# Refining a minibinder against a PX domain-containing protein

The target is a PX domain-containing protein from Euteleosteomorpha.

Target sequence: MSRKAKEEYHRFFSVTEPRPHEKGHTEYKVSARFVSKRHPEDVKEVVVWRRFSELKKLHGELAYTHRNLFRRQEEFPAFPRAQMFGRFEDAVIEERRKAAEAMFLFTTTIPALYNSPQLKGLLQRRRGHETSRSNPSVLRRASASPSHPPPQTQGL

Starting binder: MSLELQLILFLIKKAIEAMMKKLEKDPEAKEELEKKLKEYEKIAESGEMTAKELLKKFKEDMKEITKKFSDKEMDELEETVPDAYDEFKKQNQ

Predicted starting complex, target first:
């Protein structure tokens, strides 16, 4: 692929399946789907498991980028405050899931955000120091043009 | 004392210790935290509460003190709990 020919993508994010981690935190399934605009049958999917502190750090980094470019920080989605034991309460878990999903969805139309190194870094599989997950975070071609697209909030 | 209650008390102790380090210039708050930790230890030894009940009491007791911390300080404090959990698990292998 030529480095000068940038492929345009439709970007879809979801944050689902909060689960306990053996180290005493909650992890969230972050799914990113990239559908080539030129070749819609070419779908790439990334799945990673991330904890609240990782998502909140990304939020801060993206909010900073957004503020510097648009000077309208109030429009960037809010993120809940950390709590010492909130990760065990269902209401807090759901609040955090929704906030993380809103953050990712907000990035989909803003190139400075969806191309940010911080977002890309969060979507990459962690190497070697966290061994509790066996699920691969692998870019692989998903089924092209499924007859029923997933019930995601965007994608068309 | 059940393992679950031992775990919760351990986590509470580590959280309180982390909060006290951040309150070096507020000795009244530090003293309150020390008193609360002793109270939780007695509750756990007596069997007066389950682990869930003790955690709920801790969260209620800490509502006002946690308002003293910045968002960044709360981010750091939240990290102490997974670290303490991992430490507890290693001690009980």
């Amino acid at each position: 692929m030529s480095r000068k020919a940038k492929e345009e993508y439709h970007r879809f994010f979801s944050v689902t399946e909060p689960r306990p981690h053996e180290k005493g935190h909650t992890e969230y399934k972050v799914s990113a789907r990239f559908v080539s605009k030129r070749h819609p049958e070419d779908v790439k999917e990334v799945v990673v498991w991330r904890r609240f502190s990782e998502l909140k750090k990304l939020h801060g980094e993206l909010a900073y980028t957004h503020r510097n470019l648009f000077r309208r920080q109030e429009e960037f989605p809010a993120f809940p405050r950390a709590q010492m034991f909130g990760r065990f309460e269902d209401a807090v878990i759901e609040e955090r899931r929704k906030a993380a999903e809103a953050m990712f969805l907000f990035t989909t139309t803003i190139p400075a955000l969806y191309n940010s190194p911080q977002l890309k870094g969060l979507l990459q599989r962690r190497r070697g120091h966290e061994t509790s997950r066996s699920n691969p975070s692998v870019l692989r071609r998903a089924s092209a043009s499924p007859s029923h697209p997933p019930p995601q909030t965007q994608g068309l | 004392m059940s393992l679950e209650l031992q775990l919760i008390l351990f986590l509470i102790k580590k959280a309180i210790e982390a909060m006290m380090k951040k309150l070096e210039k507020d000795p009244e708050a530090k003293e309150e935290l020390e008193k609360k930790l002793k109270e939780y230890e007695k509750i756990a030894e007596s069997g007066e509460m389950t682990a869930k009940e003790l955690l709920k009491k801790f969260k209620e007791d800490m509502k006002e003190i946690t308002k003293k911390f910045s968002d960044k300080e709360m981010d750091e404090l939240e990290e102490t709990v997974p670290d303490a959990y991992d430490e507890f698990k290693k001690q009980n292998q």

Every structure and change in binding described here is a computational prediction, untested by experiment.

## Design 1: Glu78→Tyr

In helix 4 of the starting binder, Glu78 rests against target Ala82 and Gln83 and forms salt bridges with Arg87 and Arg96. The binder bearing Glu78→Tyr is predicted to engage the target about as tightly as the starting design, which remains the current lead. Tyrosine hydrogen-bonds to target Arg96 and adds packing against Phe52, Ser53 and Arg87, which may offset the lost salt bridges.

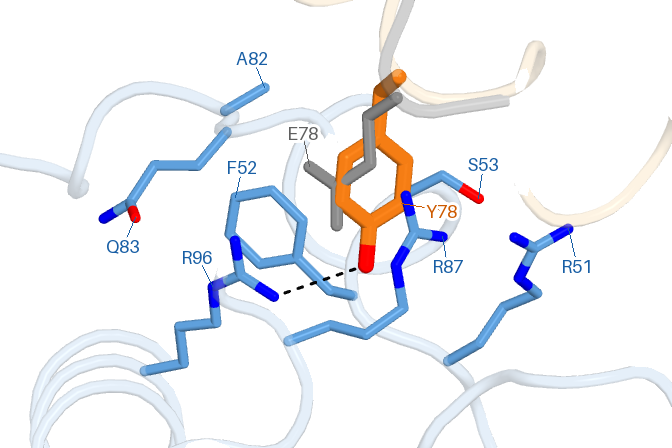
Glu78→Tyr, with the old side chain gray, the new one orange, and target residues, including Phe52, Arg87 and Arg96, blue. Dashes in these pictures mark polar contacts in a single prediction; the description keeps to bonds found in a majority of the models.

## Design 2: Leu77→Asp

Binder Leu77, in helix 4, lies against target Met84. Compared with the current lead, the binder carrying Leu77→Asp shows a large loss of predicted affinity and is discarded. No reliable bound arrangement emerges, but burying a charge beside nonpolar methionine is probably costly.

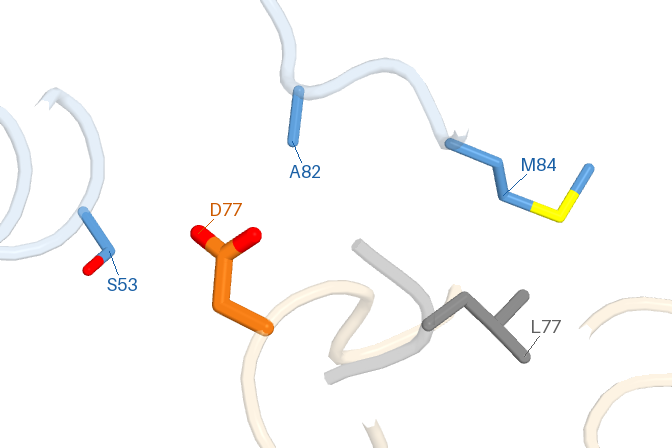
Leu77→Asp, superposed on the earlier complex, with target Ser53, Ala82 and Met84.

## Design 3: Leu11→Met

From helix 1, binder Leu11 touches target Phe85. The Leu11→Met variant is assessed here, and its predicted binding is stronger than that of the current lead, so the edit is kept. Methionine meets the same ring. Its flexibility may allow a closer fit, though the contacts alone do not explain the gain.

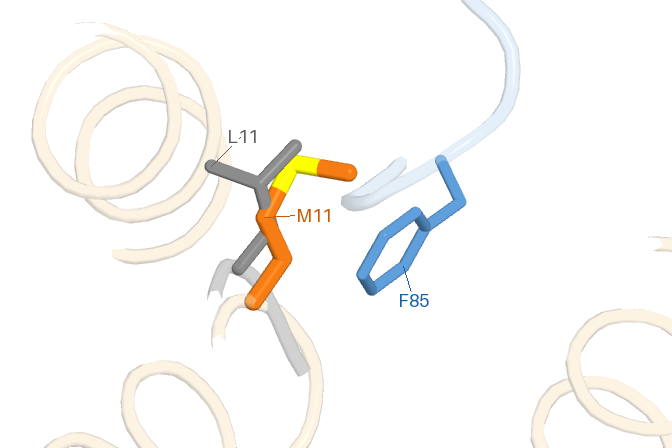
Leu11→Met beside target Phe85.

## Design 4: Glu78→Val

Binder Glu78 pairs with target Arg87 and Arg96 and hydrogen-bonds to the Gln83 backbone. With Glu78→Val on the binder, predicted binding is sharply down against the current lead, and the edit is dropped. Valine touches target Ala82, Gln83 and Met84 but makes none of those polar bonds, and binder Val81, Pro82 and Tyr85 also lose contacts. A short, nonpolar side chain apparently cannot anchor this stretch of helix.

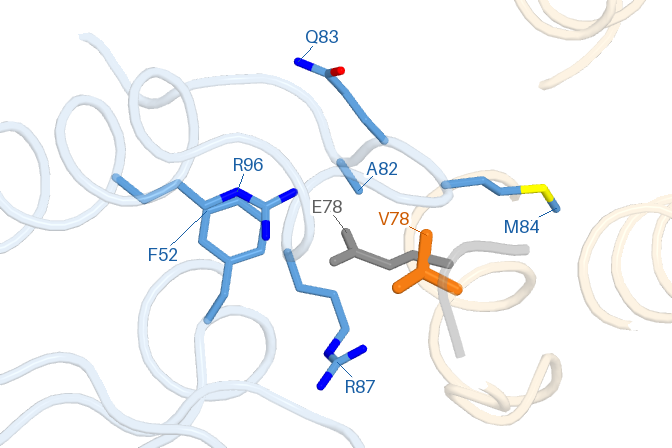
Glu78→Val among target residues including Gln83, Met84, Arg87 and Arg96.

## Design 5: Asp75→Ala

Binder Asp75, in helix 4, forms a salt bridge with target Lys56. Were the current lead to take on Asp75→Ala, the expected result would be a loss of binding, so aspartate stays. Alanine only grazes target Ala82 and probably offers too little to replace the lysine contact.

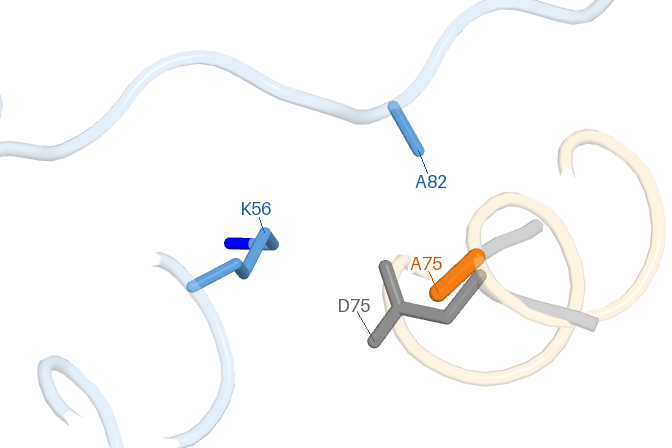
Asp75→Ala with target Lys56 and Ala82.

## Design 6: Glu78→Pro

Besides its salt bridges, binder Glu78 makes a hydrogen bond from its backbone to target Arg87. The binder bearing Glu78→Pro is predicted to engage the target far less tightly than the current lead and is set aside. Its placement on the target is uncertain. Proline removes the polar side chain and, lacking an amide hydrogen, probably disrupts helix 4.

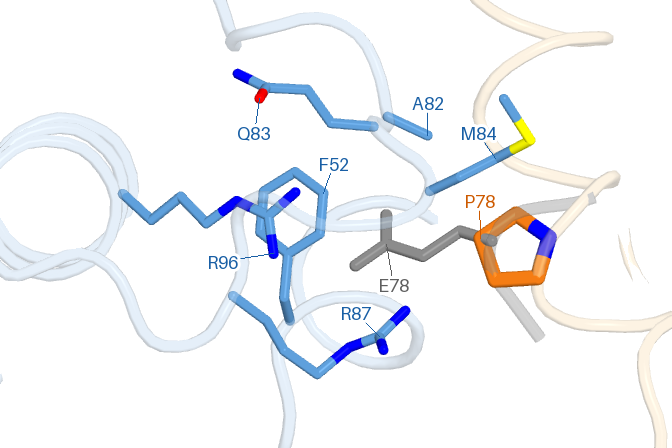
Glu78→Pro, overlaid on the earlier complex, with target residues including Gln83, Arg87 and Arg96.

## Design 7: Phe58→Met

Binder Phe58, in helix 3, contacts target Met84 and Phe85. For the Phe58→Met variant, modelled binding is on par with that of the current lead, which is retained. Methionine holds only the Phe85 contact, while binder Ala15 now reaches target Phe85 and binder Glu78 reaches target Phe52, perhaps compensating.

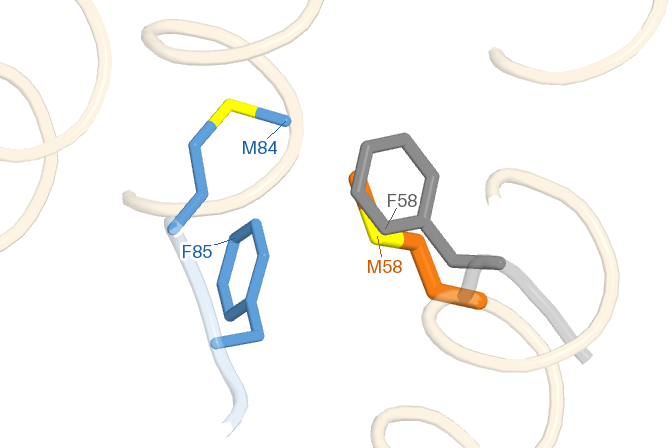
Phe58→Met with target Met84 and Phe85.

## Design 8: Leu77→Val

Binder Leu77 makes a hydrophobic contact with target Met84. With Leu77→Val, predicted binding is down against the current lead, so leucine stays. Valine still touches Met84, now joined by binder Met62, but binder Lys59 loses its packing with target Phe85. Valine's shorter reach and lower helix propensity may both contribute.

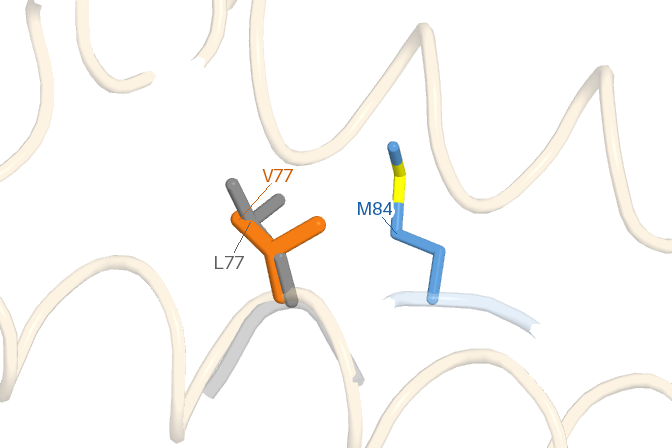
Leu77→Val beside target Met84.

## Design 9: Leu77→Gln

This edit replaces binder Leu77, against target Met84, with a neutral polar residue. Were the current lead to take on Leu77→Gln, the predicted result would be weaker binding, and the edit is not adopted. Glutamine and binder Met62 both touch Met84, while binder Lys59 trades packing with target Phe85 for a hydrogen bond to target Gln83. An amide probably suits this nonpolar spot poorly.

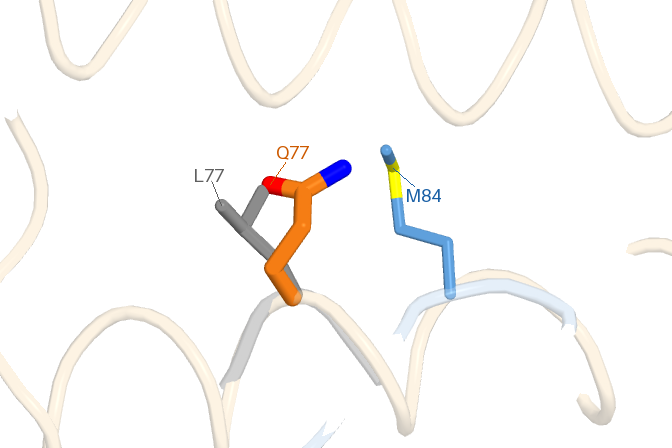
Leu77→Gln near target Met84, with the earlier binder superposed on the new complex.

## Design 10: Asp75→Ile

Binder Asp75 pairs its charge with target Lys56. The binder bearing Asp75→Ile is expected to engage the target about as tightly as the current lead, which stands. Isoleucine lies against target Ser53 and Lys56. Elsewhere, binder Met62 and Glu79 gain packing, and binder Lys89 loses a hydrogen bond to target Glu22. Since alanine fares worse, enough packing can apparently replace the salt bridge.

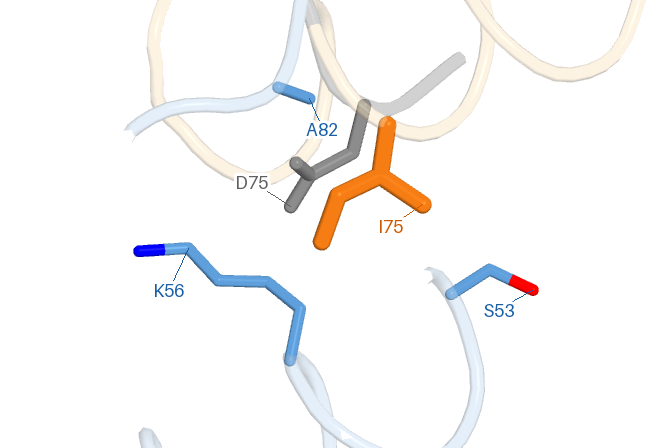
Asp75→Ile with target Ser53, Lys56 and Ala82.

## Design 11: Pro82→Ile

Binder Pro82 sits within helix 4, touching target Gly24 and Arg87. Compared with the current lead, the binder carrying Pro82→Ile shows a gain in predicted affinity, and the edit joins Leu11→Met. Isoleucine covers Gly24 and His25 on a target strand, and binder Lys59 gains packing with target Glu89. Binder Glu78 loses its bonds to target Arg87, as does binder Glu79 to target Ser53. A more regular helix and closer fit to the strand plausibly outweigh these losses.

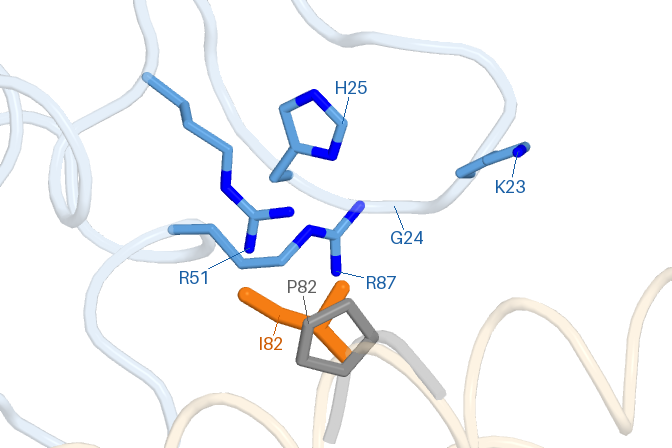
Pro82→Ile among target residues including Gly24, His25 and Arg87.

## Design 12: Lys21→Phe

Binder Lys21, in helix 1, has no lasting contact with the target. The Lys21→Phe variant has computed binding on par with that of the current lead and is not carried forward. Phenylalanine also finds no consistent partner, presumably because the position lies outside the interface.

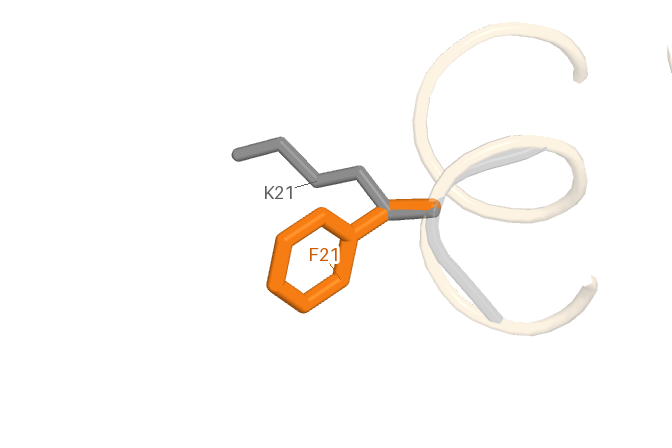
Lys21→Phe, with the earlier binder overlaid on the new complex and no target residue near enough to show.

## Design 13: Leu77→Met

Binder Leu77 still rests on target Met84. With Leu77→Met, predicted binding is essentially flat, and the current lead is unchanged. Methionine preserves the contact. Taken with aspartate, valine and glutamine, this suggests that the position needs both reach and hydrophobicity.

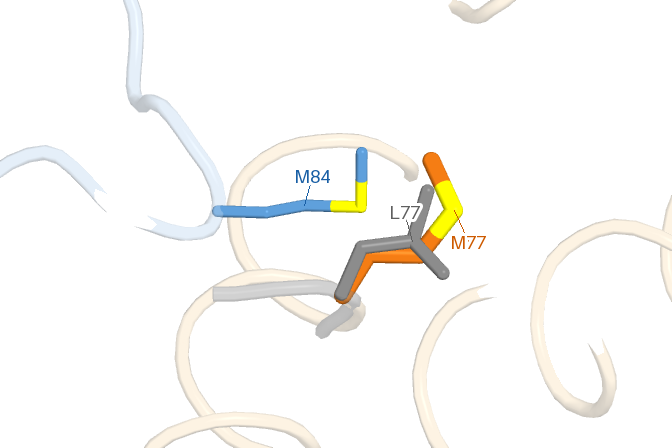
Leu77→Met beside target Met84.

## Design 14: Leu55→Asp

Binder Leu55, in helix 3, touches target Phe85 and Phe88. Were the current lead to take on Leu55→Asp, no clear change in binding would be expected, so leucine remains. Aspartate merely brushes target Phe85 and Gly86, and binder Met11, Phe58 and Lys59 lose some packing. These contacts do not explain why the edit is tolerated.

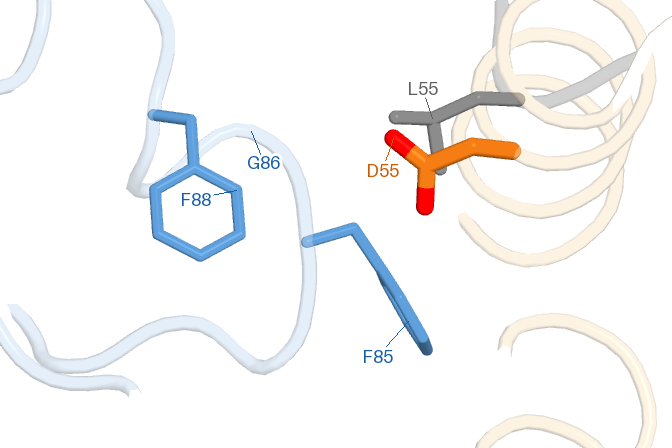
Leu55→Asp with target Phe85, Gly86 and Phe88.

## Design 15: Glu79→Tyr

Binder Glu79, in helix 4, forms a salt bridge with target Arg51. The binder bearing Glu79→Tyr is predicted to engage the target less tightly than the current lead and is dropped. Tyrosine settles against target Ser53, which seems a poor exchange for the charge pair.

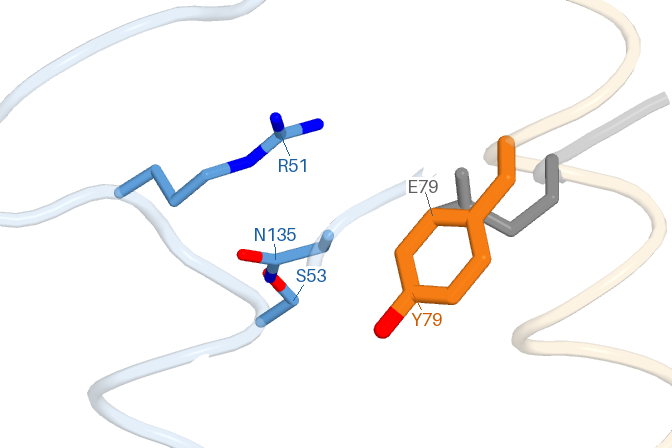
Glu79→Tyr with target Arg51, Ser53 and Asn135.

## Design 16: Asp86→Tyr

Farther along helix 4, binder Asp86 touches target Lys23. Compared with the current lead, the binder carrying Asp86→Tyr shows a gain in computed affinity and takes its place. Tyrosine spans Glu22 and Lys23 on a target loop. The ring probably offers a broader packing surface, and removing a negative charge near Glu22 may also help.

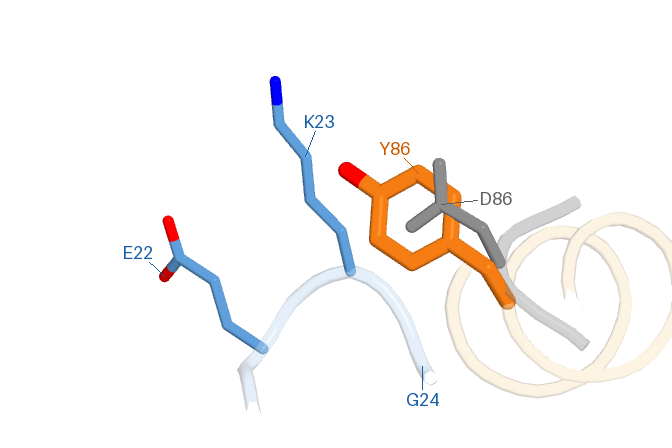
Asp86→Tyr with target Glu22, Lys23 and Gly24.

## Design 17: Ile12→Val

Binder Ile12, in helix 1, contacts target Phe85. For the Ile12→Val variant, predicted binding is on par with that of the current lead, so isoleucine stays. Valine still reaches the ring, suggesting that the extra carbon contributes little.

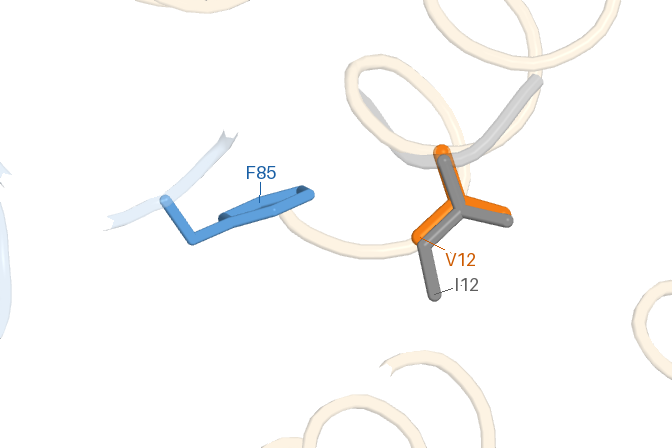
Ile12→Val beside target Phe85.

## Design 18: Asp75→Thr

Binder Asp75 retains its salt bridge with target Lys56. With Asp75→Thr, modelled binding is about level, and the current lead holds. Threonine touches target Ser53, while binder Asp71 comes against Lys56. Binder Glu78 gains a hydrogen bond to the backbone of target Arg87 but loses contact with Ala82. As with isoleucine, new contacts may make up for the missing charge.

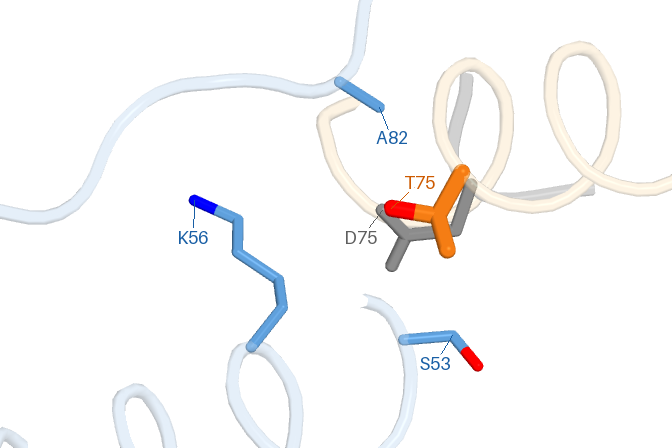
Asp75→Thr with target Ser53, Lys56 and Ala82, the earlier binder superposed on the new complex.

## The final design

The best design combines Leu11→Met/Pro82→Ile/Asp86→Tyr. It is predicted to bind far better than the starting binder, through a confidently modelled interface.

Final sequence: MSLELQLILFMIKKAIEAMMKKLEKDPEAKEELEKKLKEYEKIAESGEMTAKELLKKFKEDMKEITKKFSDKEMDELEETVIDAYYEFKKQNQ

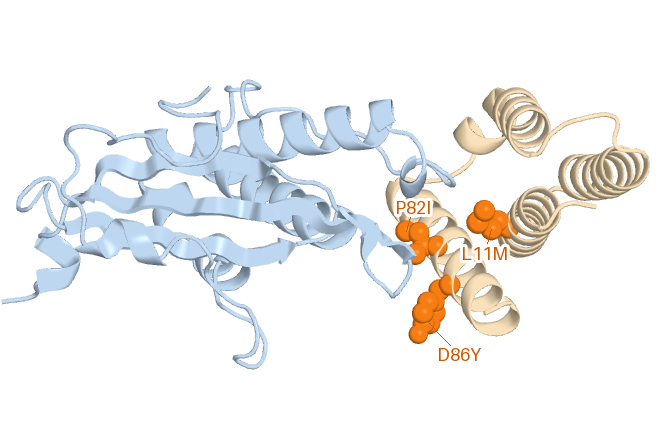
The final complex, with the target pale blue, the binder pale orange and the altered side chains as orange spheres.

## What this target wants from a binder

The predictions favor a hydrophobic cradle for target Met84, Phe85 and Phe88, which includes binder positions 11, 12, 58, 77 and 81. Methionine is preferred to leucine at 11. Position 77 calls for leucine or methionine, while valine, glutamine and especially aspartate are best avoided. Positions 12, 55 and 58 each tolerate the one substitution tried.

Along binder helix 4, the predictions favor a long side chain at 78 that can form a polar bond with target Arg96, such as glutamate or tyrosine, and strongly disfavor valine or proline. Glutamate at 79 suits target Arg51 better than tyrosine does. Position 75 accepts aspartate, isoleucine or threonine near target Ser53 and Lys56, but alanine appears too small. Against target Glu22 to His25, the modelled preference is for more packing surface, with isoleucine in place of proline at binder position 82 and tyrosine in place of aspartate at 86.